Student: The target is an EndoU nuclease-like protein: MAKGKAGGGLIKVAMKFLKKADFQRAKRAAPHRLEPHQLKHMLQGSAGTTHWNGLRSGPGKYGPRTGYHYRPGGQDIPGRRILPPPNKTHPSGAYDVRTQFEVDQSKAKDGSKMVWSDKKGPGGSSTFFPDHWTPQQIDGAVSGAFKNGTKNADGTWTGMGPDGLTISGRYDTNNGGIVTAFPVI

The starting antibody Fv, numbered sequentially along each chain, is: VH: EVQLVQSGAEVKKPGESLKISCQAFGYNIAISSIEWIRQMPGQGLEWIGLISPLFSFTNYNENFKGQATLSADKSSSTAYLQWSSLKASDTAMYFCARNIFFDDDDDGLDYWGQGTMVTVSS VL: DVVMTQTPLSLPVTPGEPASISCTSGQSSLHSHSDADLHWYLQKPGQSPKLLIYKDSIRDSGVPDRFSGSGSGTDFTLKISRVEAEDVGVYFCSQSSQYSSTFGQGTKLEIK

Predicted complex (target, then binder):
């Protein structure tokens, strides 16, 4: 994979994986598996939706500057960056690090302007799955952790993934499906 | 099911220190911020600070820097507020509350502890 | 830091009548990095505060639909379409960001 562009190749592989008939058949057998837009949120993050538009009012809607938990081959995708060094690392290779999104400030008073803004959430940080995991390994780890984990009444969940990595997120309490997932270090 | 349970009321003298606990039940404390808020008798809510155990991140109200210290122990699912050198004006009800940290964070403070009354009298 | 101004501070209401509470975010140091959200809490007498409305307009689970939140920018409103006796208490708006929170002074709602 080429530097500066390497993340695009693995993202494309992940998206093709989600479209294959085999994945759709597996999804029907294990409906708690991630939907394509959820996986996209985890890999690329979400940048544009305002909170007053019901950020949580419909499937696949996420708040601004949320997500981004995977940097394939250690490379940021366009419009995302980390600010090393990591705050914390896990023996699995997962890590947490300050994270920024490039966002369009064109709705601001001073016109269109691309700026880097901290990821929404405490400390402006994100946790990342190990850079060497494949998209299939991420999907398998999340699905396995969820299946064997604890689903709380408040719509949160926590489970154990490979290499002792705790994985948590939200699930839809109405249909039982995973909504988000991220490493807990 | 989700519940935050705080340690009991305390009576203190000026100059003494304080440590209040806030134990989380029914979810993984690491995925939330725990925020601390105090309410002096007959007054409104005053934000003290927050801690995010997952990111080892803390931030404090400027008025309380140097006095308040926040910590958390993920293994016991407990967050702590410590306060050094109490004054009579620190008499208040102290609350912990959670904000779930997720990709669509800022669901507000959806669960609050029952409060810990701290009386500082000379 | 953000200053939250609530009006009115005292709100006597006849049961069955509507009520409206305003919250204005004062001088904001919002930069391209800021992402503040507005929430509403009710503290009934002798109780901890409880979340009513988050992210300006979303009702928390179990909150009756007579409560509604609206607004944008710096001006926000909590409305109660028909006040009931159980609605007595102090209402707080709060603006939170990823680094801090600030509460308004509170509005004491009482039955007249």
């Amino acid at each position: 994979m080429a530097k500066g562009k390497a993340g695009g190749g693995l993202i494309k592989v992940a998206m093709k994986f989600l479209k294959k008939a085999d994945f759709q058949r597996a999804k029907r057998a294990a409906p708690h598996r991630l939907e394509p837009h959820q996986l996209k949120h985890m890999l690329q993050g979400s940048a544009g939706t305002t909170h007053w538009n019901g950020l949580r009012s419909g499937p696949g809607k996420y708040g601004p500057r949320t997500g981004y938990h995977y940097r394939p081959g250690g490379q940021d995708i366009p419009g995302r960056r980390i600010l090393p060094p990591p705050n914390k690392t896990h023996p699995s290779g997962a890590y947490d690090v300050r994270t920024q999104f490039e966002v369009d400030q064109s709705k601001a008073k001073d016109g269109s302007k691309m700026v880097w803004s901290d990821k929404k959430g405490p400390g402006g940080s994100s946790t990342f799955f190990p850079d060497h995991w494949t998209p299939q390994q991420i999907d398998g780890a999340v699905s396995g952790a969820f299946k064997n984990g604890t689903k709380n009444a408040d719509g949160t969940w926590t489970g154990m993934g490979p290499d002792g990595l705790t994985i948590s997120g939200r699930y839809d309490t109405n249909n039982g499906g995973i909504v988000t997932a991220f490493p807990v270090i | 099911e989700v519940q935050l349970v705080q340690s009991g009321a305390e009576v203190k003298k000026p100059g003494e220190s304080l440590k209040i606990s806030c134990q989380a039940f029914g979810y993984n404390i690491a995925i939330s911020s725990i925020e601390w808020i105090r309410q002096m008798p007959g007054q409104g809510l005053e934000w003290i600070g927050l801690i995010s155990p997952l990111f080892s991140f803390t931030n404090y109200n400027e008025n309380f820097k140097g006095q308040a210290t926040l910590s958390a122990d993920k293994s016991s699912s407990t967050a702590y507020l410590q306060w050094s050198s109490l004054k009579a004006s620190d008499t208040a009800m102290y609350f912990c509350a959670r904000n779930i940290f997720f990709d669509d964070d800022d669901d507000g403070l959806d669960y609050w502890g029952q409060g810990t009354m701290v009386t500082v009298s000379s | 830091d953000v200053v939250m101004t609530q009006t009115p501070l005292s709100l006597p209401v006849t049961p069955g009548e509507p009520a409206s509470i305003s919250c204005t975010s004062g001088q904001s140091s919002l930069h391209s990095h800021s992402d503040a959200d507005l929430h509403w809490y009710l503290q009934k007498p002798g109780q901890s505060p409880k979340l009513l409305i988050y992210k300006d307009s979303i009702r928390d689970s179990g909150v009756p639909d007579r409560f509604s939140g609206s607004g944008s920018g710096t001006d926000f409103t909590l409305k109660i379409s028909r006040v009931e006796a159980e609605d007595v208490g102090v209402y707080f708006c709060s603006q939170s960001s990823q680094y801090s929170s600030t509460f308004g002074q509170g509005t004491k709602l009482e039955i007249k």

All structures and binding outcomes here are computed predictions, not measurements.

Does changing VH Asn28 to Leu and VH Leu54 to Met make a better binder?

Tutor: Yes, it is predicted to. In CDR-H1, Leu28 rests against target Val184, which Asn only grazes. In CDR-H2, Met54 keeps target Thr127 and Val184, trades Ile185 for Phe182, and hydrogen-bonds through its backbone to Lys88. Better hydrophobic packing may explain the gain, though neither replacement is isolated. Both enter the working design.

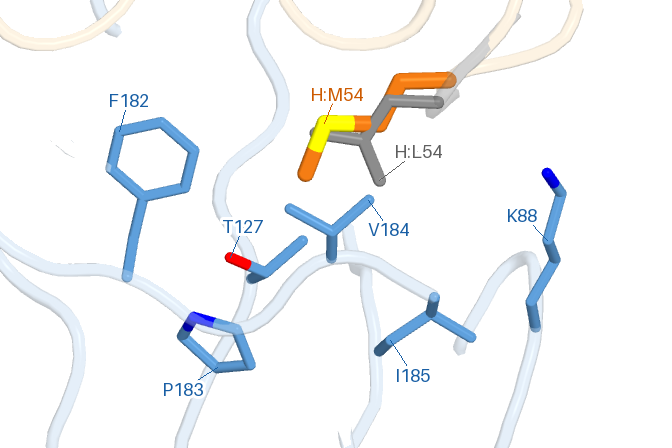
VH Leu54 to Met near target Lys88, Phe182 and Val184, with the old side chain gray, the new orange and target residues blue. These views use one predicted model apiece and draw its polar contacts as dashes; the discussion ignores those that don't recur across predictions.

Student: Would VH Ile31 to Asn with VH Asp105 to Glu bind better or worse?

Tutor: Far worse, by prediction. Ile31 in CDR-H1 normally touches target Thr156 and Phe182, while Asp105 in CDR-H3 pairs with target Lys120. The variant cannot be placed reliably on the target, so its contacts are unknown.

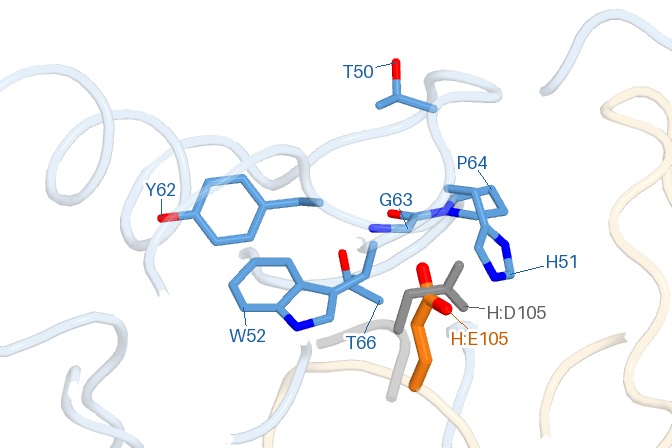
VH Asp105 to Glu near target Trp52, Tyr62 and Gly63.

Student: Will VH Ile29 to Phe engage the target more strongly?

Tutor: Yes, in the model, and it is kept. Neither side chain at this CDR-H1 position makes lasting target contact, and two contacts elsewhere disappear. Phe might help shape the loop, but the contacts don't explain the gain.

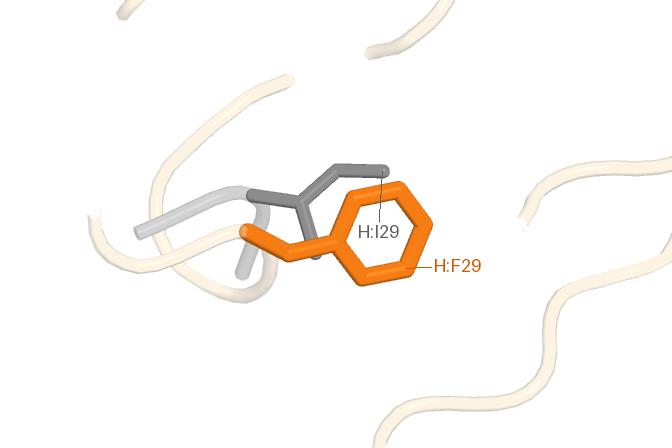
VH Ile29 to Phe, with no target residue close enough to draw.

Student: Should I expect VH Met54 to Ile to boost binding?

Tutor: No, expect a steep decline. Ile retains target Phe182 but loses Val184 and the backbone bond to Lys88. VH Leu28 also loses target Val184, and VH Phe55 loses target Thr127. Ile branches right beside the backbone, so it probably fits less well than flexible Met.

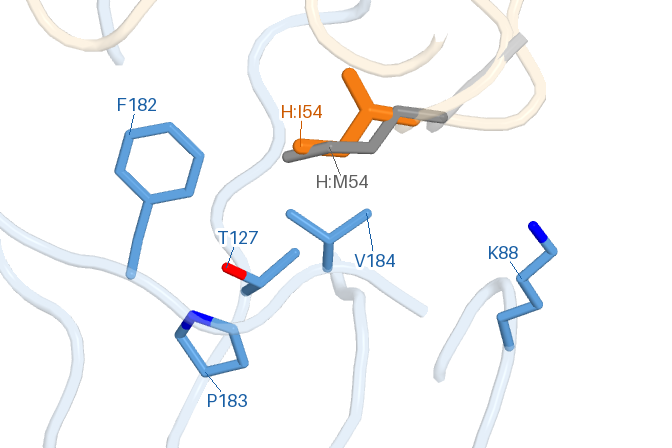
VH Met54 to Ile near target Lys88, Phe182 and Val184.

Student: Is VH Leu28 to Phe with VH Asp103 to Asn likely to be harmful?

Tutor: Yes, harm is predicted. Phe28 adds target Thr158 and Thr166 to its Val184 contact. But Asp103 in CDR-H3 nestles against target His41, hydrogen-bonds to Gly67 and His69, and forms a salt bridge with Lys119, whereas neutral Asn only meets Thr180. Losing that network is the likely cause, though the replacements aren't separated.

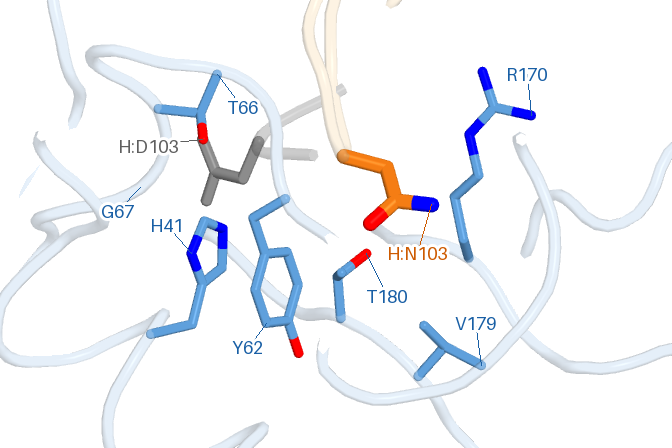
VH Asp103 to Asn near target His41, Gly67 and Thr180.

Student: Would VH Phe57 to Arg with VH Phe102 to Trp raise or lower binding?

Tutor: It is expected to lower it. Phe57 in CDR-H2 covers target Pro122 and Gly123; Arg keeps only Gly123, giving up a typically favorable aromatic contact with proline. In CDR-H3, the bulkier Trp102 meets target Phe182 instead of Thr156 and Arg170. Either change could be responsible.

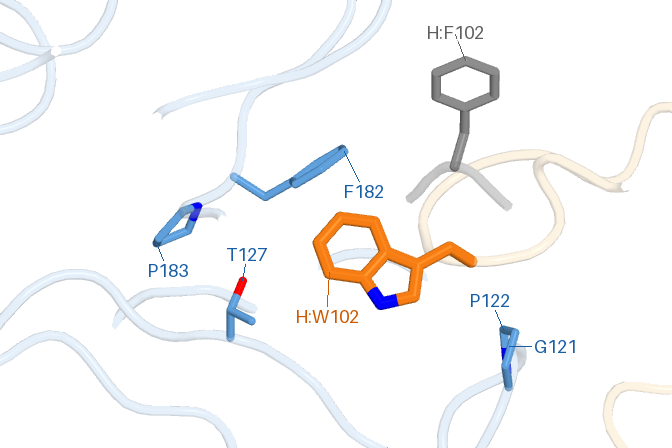
VH Phe102 to Trp near target Pro122 and Phe182, with the old binder overlaid on the new pose.

Student: Does VH Phe57 to Tyr make a better binder than the working design?

Tutor: No, they are predicted to be on par. Tyr still covers target Pro122 and Gly123, suggesting that the ring does the work and the hydroxyl adds little. Phe stays.

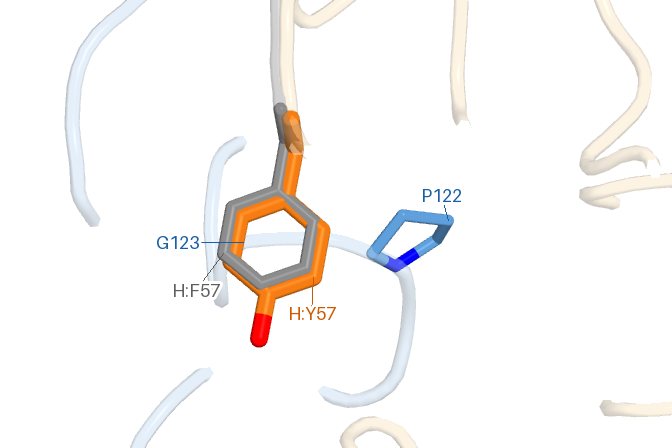
VH Phe57 to Tyr beside target Pro122 and Gly123.

Student: Would VH Leu28 to Met bind better or worse?

Tutor: Worse, as modelled. The longer Met keeps target Val184 and reaches Thr158 and Thr166, while VH Asp105 gains a salt bridge to target Arg56. These added contacts leave the decline unexplained; touching more of the target is no guarantee of improvement.

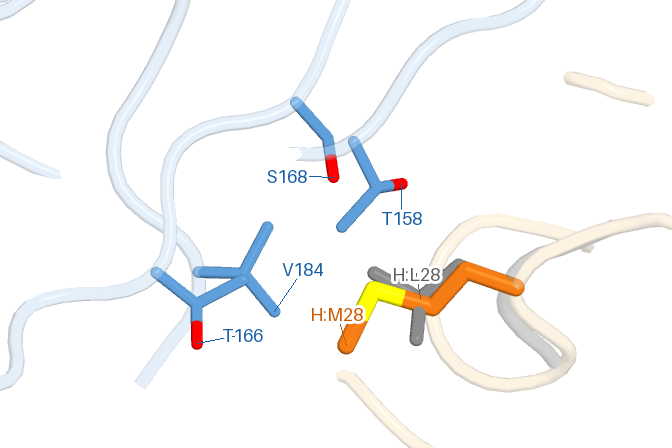
VH Leu28 to Met near target Thr158, Thr166 and Val184.

Student: Will VH Phe55 to Glu engage the target more strongly?

Tutor: No, less strongly, by prediction. Phe55 in CDR-H2 lies across target Asp96, Ser125, Ser126 and Thr127, whereas Glu touches only Gly123 and Ser125. VH Met54 also loses its bond to target Lys88. Removing the ring and bringing negative charge near target Asp96 probably both hurt.

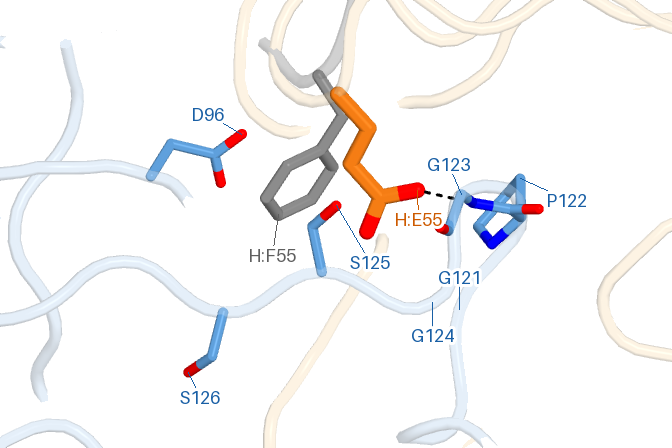
VH Phe55 to Glu near target Asp96, Gly123 and Ser125.

Student: Should I expect a boost from VH Phe55 to His with VL His31 to Tyr?

Tutor: Yes, a boost is predicted, and both join the working design. His55 keeps a ring against target Asp96 and Ser125, trades Ser126 and Thr127 for Pro122, and hydrogen-bonds to Asp96. Nearby, the VH Pro53 backbone gains a bond to target Lys88. Tyr31 in CDR-L1 just brushes target Lys109, where His has no lasting contact. That suggests His55 contributes more, but no variant isolates it.

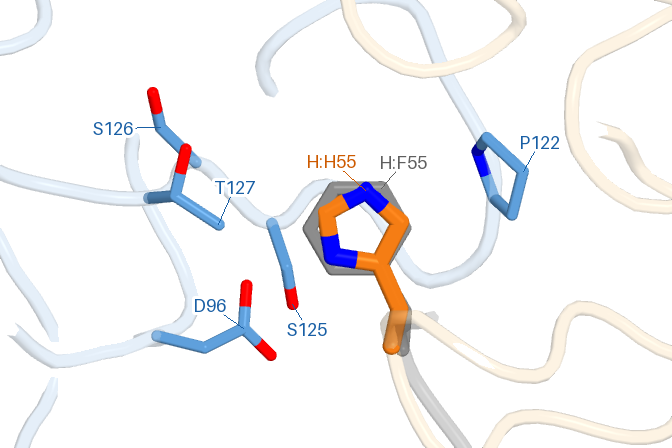
VH Phe55 to His near target Asp96, Pro122 and Ser125.

Student: Is VL Tyr99 to Met likely to be harmful?

Tutor: No, it is predicted to be neutral. Tyr99 in CDR-L3 hydrogen-bonds to target Asp118 and touches Gly123, while Met holds neither, so those contacts seem dispensable. Tyr stays.

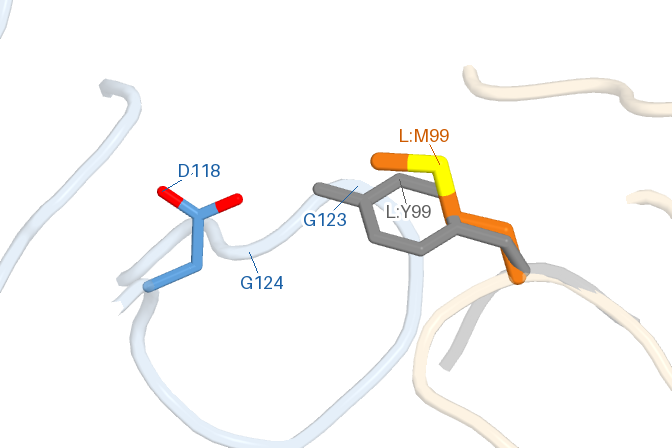
VL Tyr99 to Met near target Asp118 and Gly123.

Student: Would VL Asp35 to Glu with VL Ile58 to Leu raise or lower binding?

Tutor: Predicted binding is about unchanged, so neither is kept. In CDR-L1, Glu35 loses Asp's salt bridge to target Arg65 and only skims Thr50. Position 58 in CDR-L2 makes no persistent contact either way. New contacts elsewhere, including a salt bridge from VL Asp60 to target Arg56, may compensate.

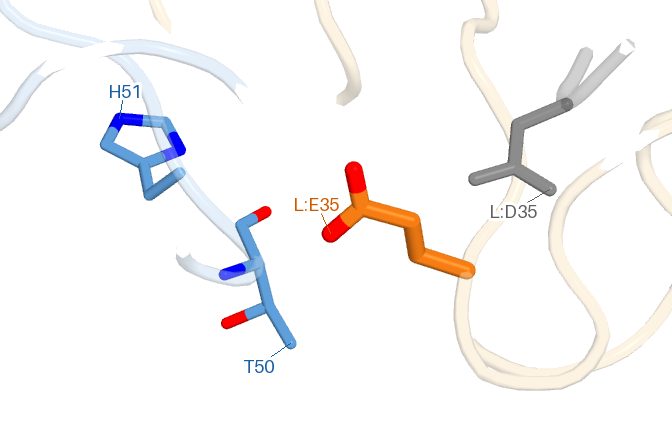
VL Asp35 to Glu near target Thr50 and His51, with the old binder overlaid on the new pose.

Student: Does VH Ser33 to Arg with VL Leu30 to Tyr make a better binder?

Tutor: No, a poorer one is predicted. Arg33 loses Ser's faint contact with target Pro122, and Tyr30 swaps a glancing contact with target Trp52 for one with Gln105. The damage may be indirect: VH Pro53 and Met54 both lose their bonds to target Lys88, and VH Phe57 leaves target Pro122.

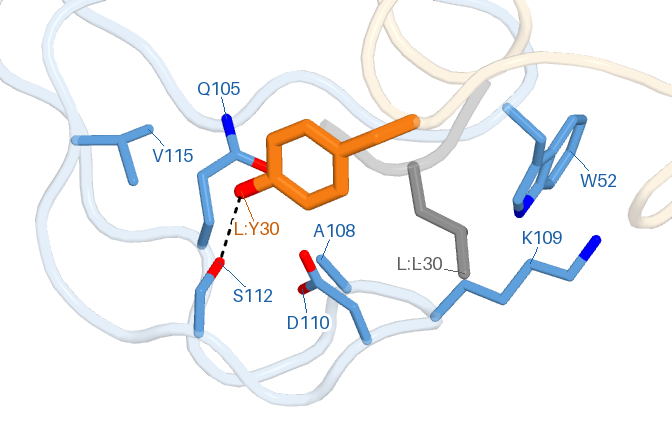
VL Leu30 to Tyr near target Trp52 and Gln105.

Student: Would VH Leu28 to Phe with VH Asp103 to Trp bind better or worse?

Tutor: Worse, as computed. Phe28 again adds target Thr158 and Thr166. Trp103 lies against target Arg170 and Thr180, abandoning His69 and the Lys119 salt bridge. This fits a need for Asp, but both variants lacking it also carry Phe28, which could share the blame.

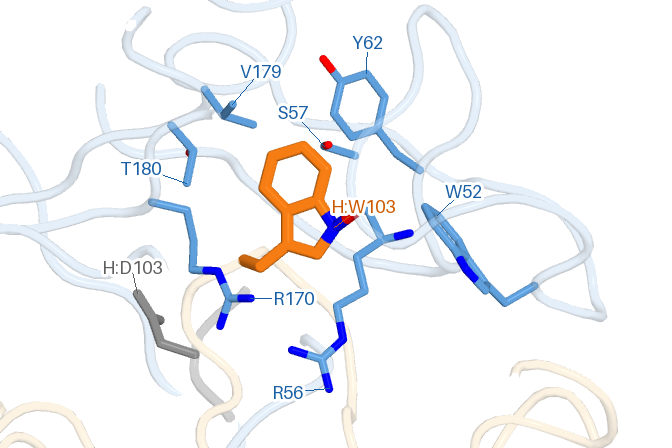
VH Asp103 to Trp near target Arg170 and Thr180, with the old binder overlaid on the new pose.

Student: Which design is best overall?

Tutor: The working design, with VH Leu28, Phe29, Met54 and His55 and VL Tyr31. It is predicted to bind far better than the start, with a confidently modelled interface: VH: EVQLVQSGAEVKKPGESLKISCQAFGYLFAISSIEWIRQMPGQGLEWIGLISPMHSFTNYNENFKGQATLSADKSSSTAYLQWSSLKASDTAMYFCARNIFFDDDDDGLDYWGQGTMVTVSS VL: DVVMTQTPLSLPVTPGEPASISCTSGQSSLYSHSDADLHWYLQKPGQSPKLLIYKDSIRDSGVPDRFSGSGSGTDFTLKISRVEAEDVGVYFCSQSSQYSSTFGQGTKLEIK

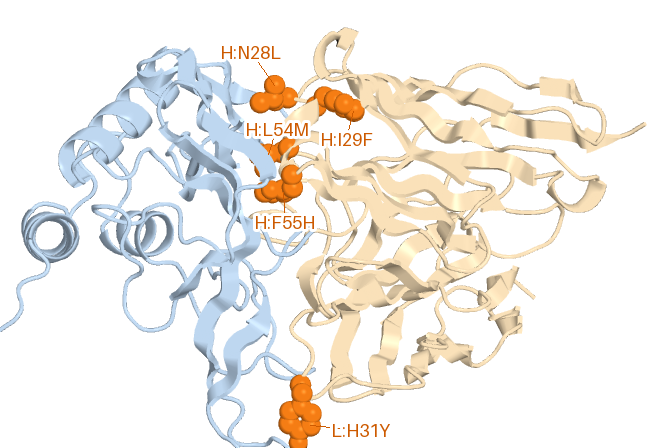
The final complex, with the target pale blue, the binder pale orange and side chains that differ from the start as orange spheres.

Student: What does this target want from a binder?

Tutor: The predictions favor hydrophobic side chains over target Phe182 and Val184, supplied by VH Leu28, Ile31 and Met54, with CDR-H2 backbone bonds to target Lys88. They favor Phe at VH 29, despite no direct contact; a ring at VH 55, possibly best as His bonding to target Asp96; and Phe or Tyr at VH 57 against target Pro122. VH Asp103 appears worth keeping opposite target Lys119, while VL 35 and 99 seem more tolerant.

They disfavor Ile at VH 54, Glu at VH 55 and Met at VH 28. Paired replacements also warn, less specifically, against Asn at VH 31, Arg at VH 33 or 57, and removing the charge at VH 103.